User: How does a helical minibinder hold on to a surface of strands and loops where nonpolar side chains lie among charged and polar ones? The target is a HutD family protein.

Target sequence: MAHEQLSFATRLPSRWANGAGRKADIATGADWMVGFAFLDADAPFSDFKGQNRIITLLDGPGFALDFAPPHATLEVHTPHVPTPFDGGWPTQCRILGPCVVLNAMCDRAKWRHSVQVLTAPTHLHAPPANGMAFLVDLTTRDALRLDGEIATTALPAAYILFLPVA

Starting binder: MGEKGKALYEALKEKLDELFDDFFDDFEAVLKKAEKSPDLGELKVEANFLVVMFQLIVGYGPGQMGSILKELIREIEEENS

Predicted starting complex, target first:
């Protein structure tokens, strides 16, 4: 089995429509995505109605997400801690300085997903045929789309799994 | 008690209740699969997914909880100044 190499170096970051940040996708589908975002200035996030988001701070001092009432502000200051929130809540992002984050999002009506940061060697089983799994090296930002089992060797890494809703 | 802080608390509680309901629905579905002679590799992936999902749901609250408590304290401090 051969995992698909998704090298960071071959991807050019593109600007968000509002100009406040950049993104570099790892992989996308009709109802899901995984990728990097570079938070360059305070700005609203795009509205992703019906999507579940998990954001992981990779580099930088952190940020806060101010949601429309009645949802409390979410502060993200600890690197490598996957943090879930609702992508459809109106969101204003306030940065403490430039940040790099890993985003994983999906339509909750069609997918469930998880992000796990691995800091020790781990044997990962093959993803189910109807699911998708990614392994992201958090140092180099290179990624694999998994096509079978793998033993992790580069750490820390993010393991991202998408499973269809039952 | 501060109305803003309480409203934030109620919203967090409702979201967590929703997430845990969905989680236990998923867990019960995995248990049903396990009873039907499952693919063991697939079952192990689904079992790990449940563990990670529980950790994510538990982690959902602490950041927002800190903001709620900070707001409640701020409201009390304003009443006492």
């Amino acid at each position: 089995m051969a995992h698909e190499q998704l090298s960071f170096a071959t991807r050019l970051p593109s600007r968000w429509a509002n100009g406040a940040g950049r993104k570099a996708d790892i992989a996308t589908g009709a109802d899901w995505m995984v990728g990097f975002a570079f938070l360059d200035a305070d700005a609203p996030f795009s509205d992703f109605k019906g999507q579940n988001r998990i954001i992981t701070l990779l580099d930088g001092p952190g940020f806060a997400l101010d949601f429309a009432p009645p949802h409390a502000t979410l502060e993200v200051h600890t690197p490598h801690v996957p943090t879930p929130f609702d992508g459809g809540w109106p969101t204003q992002c306030r940065i403490l300085g430039p940040c790099v984050v890993l985003n994983a999002m999906c339509d909750r009506a069609k997918w469930r997903h998880s992000v796990q940061v691995l800091t020790a060697p781990t044997h990962l089983h093959a993803p189910p045929a109807n699911g998708m799994a990614f392994l992201v090296d958090l140092t180099t930002r290179d990624a694999l789309r998994l096509d079978g089992e793998i033993a992790t060797t580069a750490l820390p890494a993010a393991y991202i799994l998408f499973l269809p809703v039952a | 008690m501060g109305e803003k802080g309480k409203a934030l608390y109620e919203a967090l509680k409702e979201k967590l209740d929703e997430l845990f309901d969905d989680f236990f629905d998923d867990f019960e579905a995995v248990l049903k699969k396990a009873e039907k002679s499952p693919d063991l590799g697939e079952l192990k992936v689904e079992a790990n997914f449940l563990v990670v999902m529980f950790q994510l749901i538990v982690g959902y609250g602490p950041g927002q909880m800190g903001s709620i408590l900070k707001e409640l304290i701020r409201e009390i401090e304003e009443e006492n100044s």

Advisor: It has to cover nonpolar surface while leaving polar groups with partners or access to water. All structures and binding effects here are predicted by computation, not measured. Each trial is made from the best design so far and compared with it.

User: What does E42K do in the binder's second helix?

Advisor: E42K is computed to be strongly unfavorable and is dropped. Binder Glu42 rests against target Pro128, while the lysine variant cannot be placed reliably on the target. The charge reversal may be responsible, but there are no new contacts to confirm that.

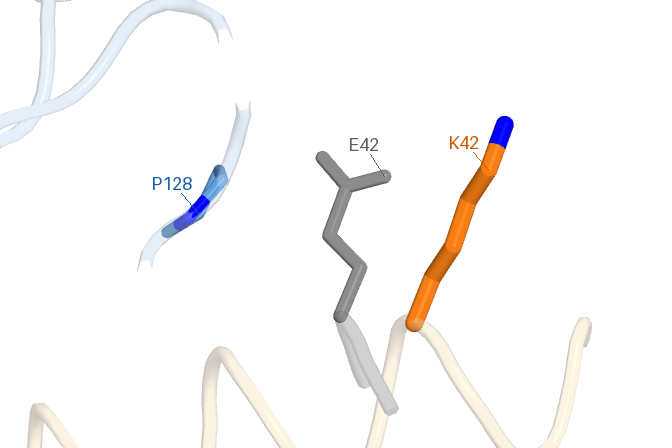
E42K is overlaid on the earlier design's pose near target Pro128, with the old side chain gray, the new one orange and target residues blue. Each close-up shows one of several predicted models, with close polar atoms joined by dashes; some don't hold up in repeat predictions, and the text doesn't count them.

User: And L19Y, in the first helix?

Advisor: This mutation is computed to be favorable and is carried forward. Binder Leu19 has no consistent partner, whereas tyrosine just reaches target Pro84, Phe85 and Asp86. The longer side chain may fill space at the interface, though such light contact is thin evidence.

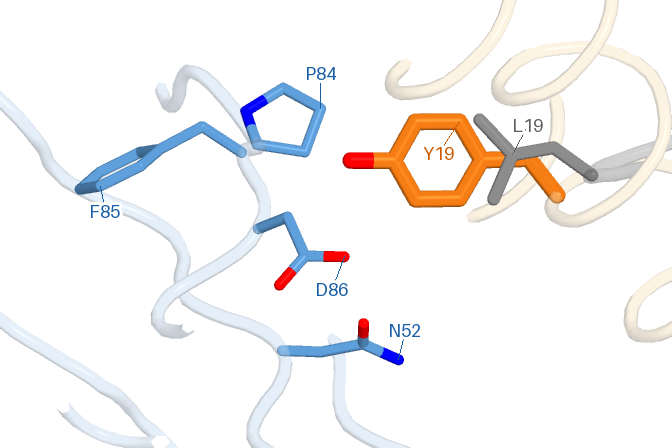
L19Y is shown with target Asn52, Pro84, Phe85 and Asp86.

User: What about S67T, in the second helix?

Advisor: S67T is computed to be neutral, so serine stays. Both side chains hydrogen-bond to the backbone of target Thr73. Packing moves from target Thr73 to Ala72, and binder Lys70 loses a salt bridge to target Glu75, with no apparent net cost.

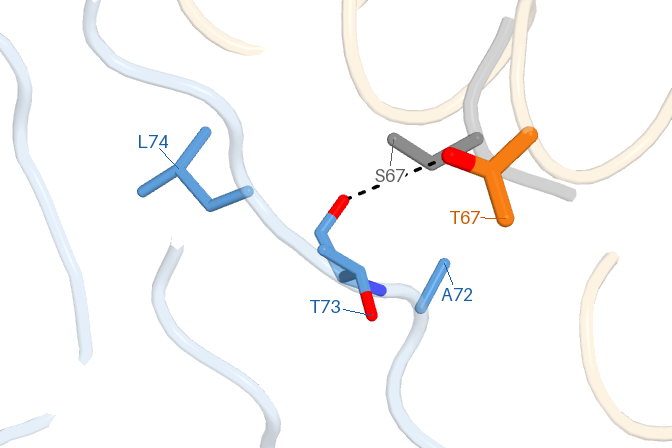
S67T appears beside target Ala72, Thr73 and Leu74.

User: How do A11H and S67H fare together, one in each helix?

Advisor: The pair is computed to be strongly unfavorable, and neither is kept. Binder His11 retains alanine's contact with target Pro70 and adds His71. Binder His67 lies against target Ala72 and Thr73 but lacks serine's backbone hydrogen bond. That loss could matter, although the two mutations cannot be judged separately.

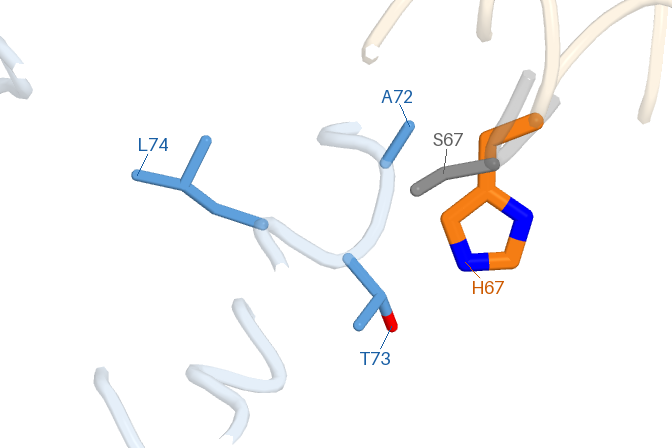
S67H is drawn with target Ala72, Thr73 and Leu74.

User: What happens when Y60F removes a hydroxyl from the second helix?

Advisor: The removal is computed to be favorable and joins the best design so far. Just before the change, binder Tyr60 packs against target Pro84 alone, while phenylalanine engages both Pro84 and Trp89. A plain ring probably suits these largely nonpolar neighbors because it has no hydroxyl to strip of water.

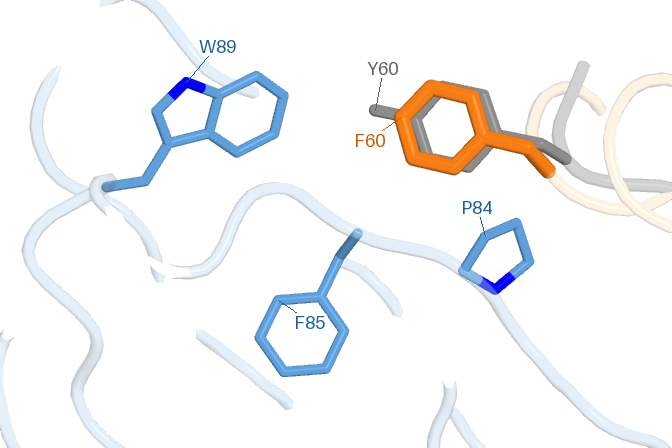
Y60F is shown near target Pro84, Phe85 and Trp89.

User: And F60I at that same position?

Advisor: F60I is computed to be unfavorable, so Phe60 remains. Isoleucine keeps target Pro84 but loses Trp89, suggesting that a shorter, branched side chain cannot match the ring's reach. Elsewhere, binder Glu18 loses its salt bridge to target Arg108, and binder Leu56 parts from target Ile54.

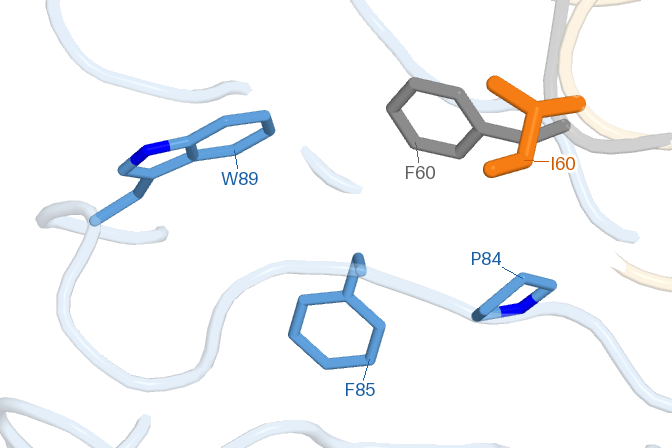
F60I is shown among target Pro84, Phe85 and Trp89.

User: What does V45Y do in the second helix?

Advisor: It is computed to be strongly unfavorable and is discarded. Binder Val45 nestles among target His125, Pro128 and Leu161. Tyrosine keeps these, adds Ala126, Pro127 and Leu163, and hydrogen-bonds to the target backbone at Met132 and Phe162. However, binder Asn48 loses its hydrogen bond to target Gln116, and binder Leu56 leaves target Pro84. The large ring seems to gain local contacts at the expense of the fit further along the helix.

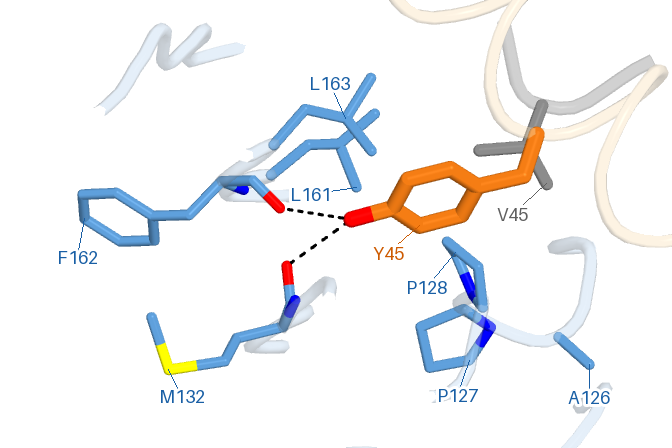
V45Y appears with target Ala126, Pro127, Pro128, Met132, Leu161, Phe162 and Leu163.

User: What about G5V with L8M, both in the first helix?

Advisor: Together they are computed to be favorable, and both are carried forward. Binder position 5 has no lasting target contact as either residue. Binder Leu8 touches target Pro70 and Ala72, and methionine keeps only Ala72, so the contacts do not explain the gain. Replacing a flexible glycine might steady the helix, but neither mutation can be credited alone.

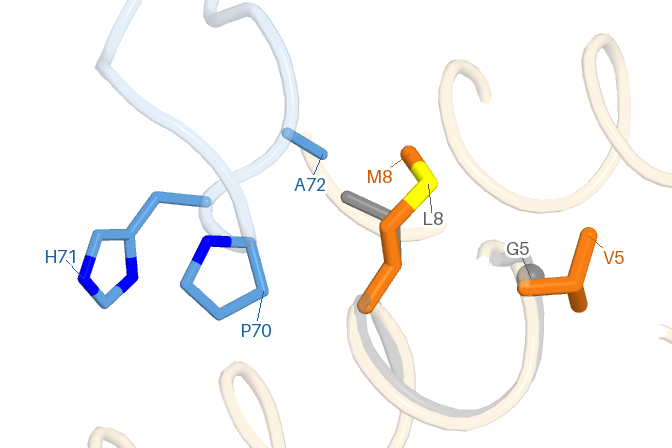
L8M and G5V are shown with target Pro70, His71 and Ala72.

User: How does G63N, in the second helix, compare?

Advisor: G63N is computed to be favorable and is kept. Binder Gly63 only grazes target Thr73, whereas asparagine lies against target Leu74 and Glu75 and hydrogen-bonds to the Glu75 backbone. Binder Phe60 also gains contact with target Leu74, and binder Ser67 with target Thr73. The amide plausibly satisfies an exposed backbone group on the strand and helps its neighbors settle.

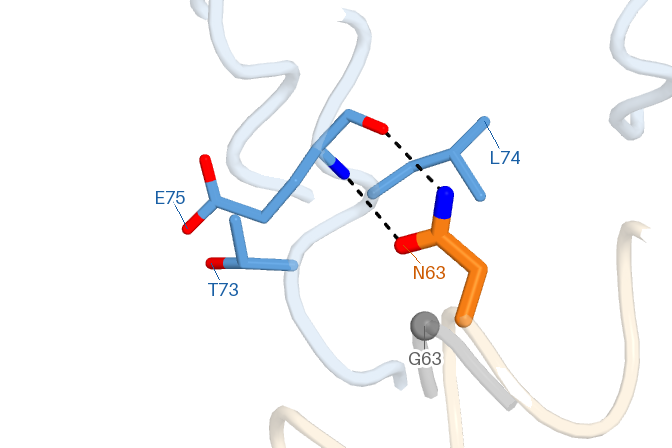
G63N is drawn beside target Thr73, Leu74 and Glu75.

User: And M53L, midway along that helix?

Advisor: This swap is computed to be strongly unfavorable, so methionine stays. Binder Met53 sits against target Ser114, and the leucine variant yields no dependable bound arrangement. Perhaps a branched side chain fits poorly where a flexible, unbranched one lies, but the contacts cannot establish this.

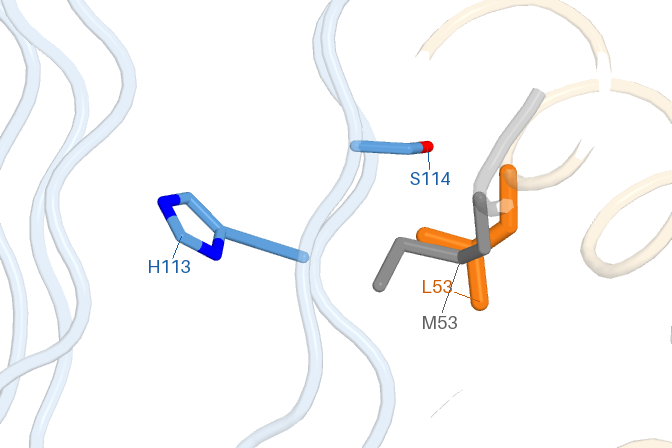
M53L is shown with target His113 and Ser114.

User: Returning to binder position 42, what does E42Q do?

Advisor: E42Q is computed to be neutral, and glutamate is retained. Glutamine preserves the contact with target Pro128, though binder Leu56 loses target Ser114. The negative charge therefore appears dispensable, which suggests that lysine's problem is its positive charge or its shape.

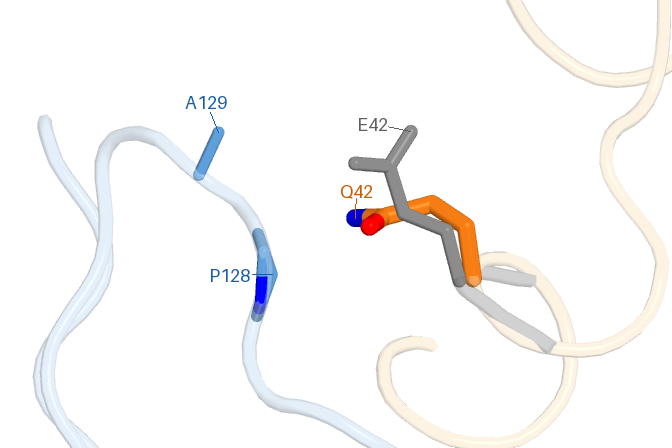
E42Q appears next to target Pro128 and Ala129.

User: What about E46Y, one helical turn along?

Advisor: Tyrosine there is computed to be strongly unfavorable and is not adopted. Binder Glu46 only brushes target Pro128 and Leu163. The ring packs against both, and the binder shifts. Binder Lys33 gains hydrogen bonds to the target backbone at Pro164 and Ala166, and binder Phe60 meets target Thr83. Meanwhile, binder Met8, Ala11 and Lys15 lose their packing against target Ala72, Pro70 and Asp86, respectively. Those first-helix losses may outweigh the gains.

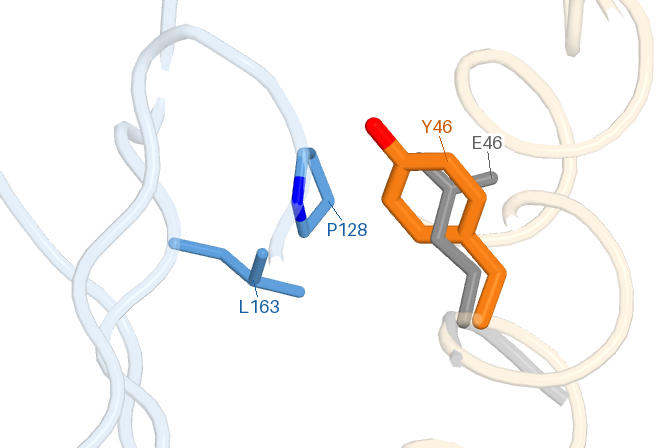
E46Y is shown beside target Pro128 and Leu163.

User: And changing both positions, with E42M and E46D?

Advisor: The combination is computed to be strongly unfavorable, so both binder glutamates stay. They lie by target Pro128, but the variant has no trustworthy placement from which to read new contacts. Either mutation, or both, could be responsible.

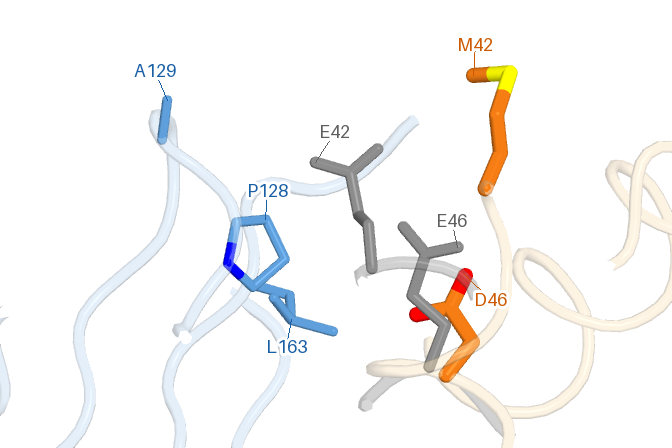
E42M and E46D are overlaid on the earlier design's pose near target Pro128, Ala129 and Leu163.

User: What does M8Q do in the first helix?

Advisor: It is computed to make little difference, and Met8 remains in the binder. Both side chains contact target Ala72, so this spot seems to accept a polar residue of similar length.

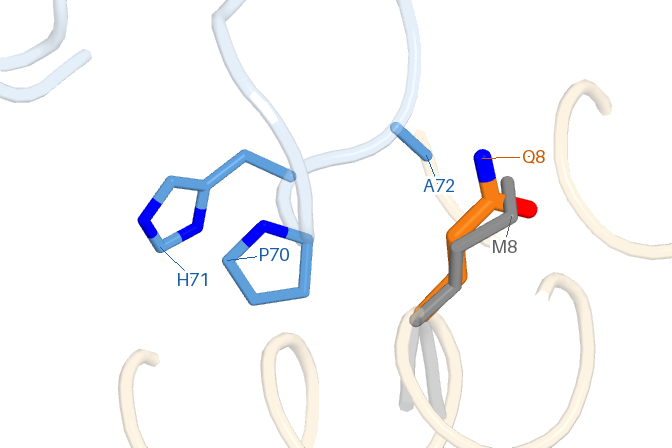
M8Q is drawn with target Pro70, His71 and Ala72.

User: How does V45L fare in the second helix?

Advisor: V45L is computed to be strongly unfavorable and is set aside. Of valine's partners on the target, leucine keeps Pro128 but loses His125 and Leu161. Binder Lys15, Asp22 and Glu42 also lose packing against target Asp86, Arg112 and Pro128, respectively. As with tyrosine, the likely lesson is that this niche accommodates larger side chains poorly.

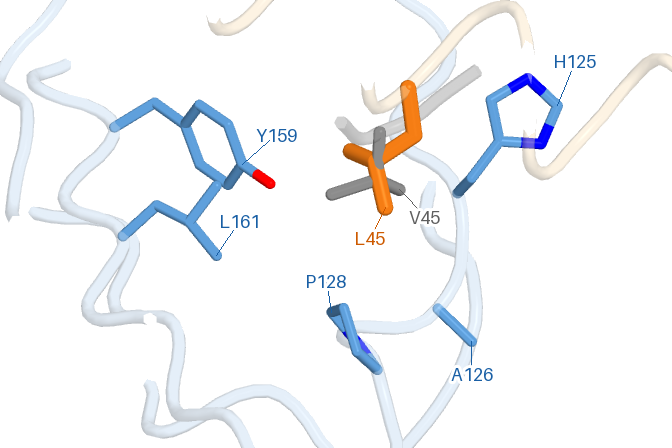
V45L appears among target His125, Ala126, Pro128, Tyr159 and Leu161.

User: And V45T?

Advisor: Threonine is computed to be neutral, leaving valine in place. It keeps target Pro128 and Leu161, adds Pro127, and trades packing against His125 for hydrogen bonds to the backbone of His125 and Ala126. Binder Glu46 also settles against target Pro128. Threonine is close to valine in size and branching, so shape seems to matter more here than polarity.

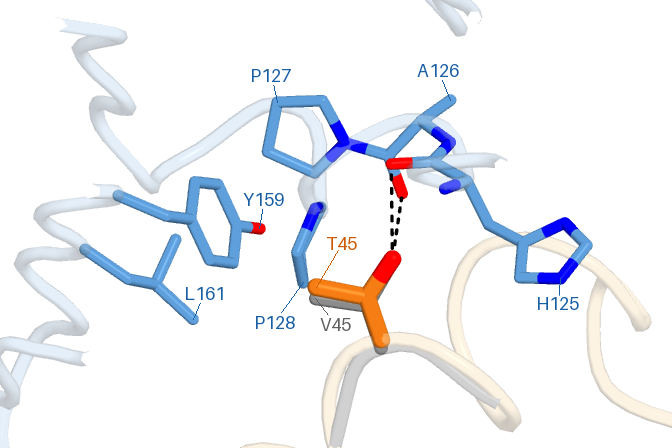
V45T is shown with target His125, Ala126, Pro127, Pro128, Tyr159 and Leu161.

User: Which design comes out best overall?

Advisor: The design carrying G5V, L8M, L19Y, Y60F and G63N is computed to be far more favorable than the start, and its interface is predicted with confidence.

Its sequence is: MGEKVKAMYEALKEKLDEYFDDFFDDFEAVLKKAEKSPDLGELKVEANFLVVMFQLIVGFGPNQMGSILKELIREIEEENS

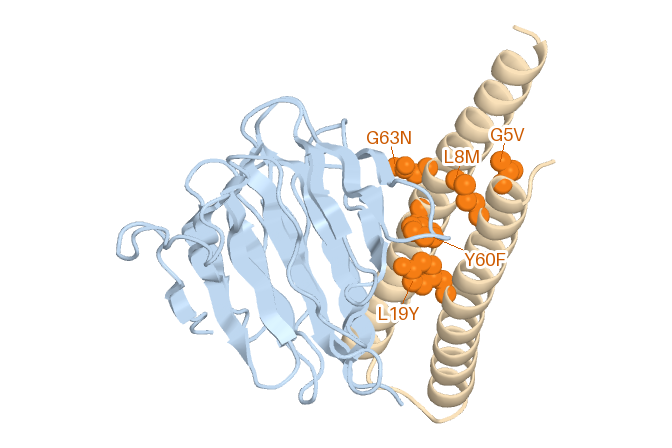
The whole final complex shows the target in pale blue and the binder in pale orange, with side chains that differ from the start as orange spheres.

User: What does this target want from a binder?

Advisor: The predictions favor a nonpolar face on the binder's second helix. There, Val45, Phe49, Val52, Met53 and Leu56 cover a target surface that includes Ile54, Ser114, Pro128 and Leu161. Binder position 45 does best with a small, beta-branched residue, 53 with methionine over leucine, and 60 with phenylalanine against target Pro84 and Trp89.

Around that face, the models favor polar partners. Binder Asn63, Gln64 and Ser67 hydrogen-bond to the target backbone at Ala72, Thr73 and Glu75, and binder Asn48 bonds to target Gln116. On the binder's first helix, Lys15 pairs with target Asp86, Asp22 and Asp26 pair with target Arg112, and tyrosine is preferred to leucine at 19.

The predictions argue against lysine at binder position 42, larger residues at 45, tyrosine at 46 and isoleucine at 60, as well as the pairs A11H with S67H and E42M with E46D. Near target Pro128 especially, they favor preserving the fit of the whole interface over adding bulk for local contacts.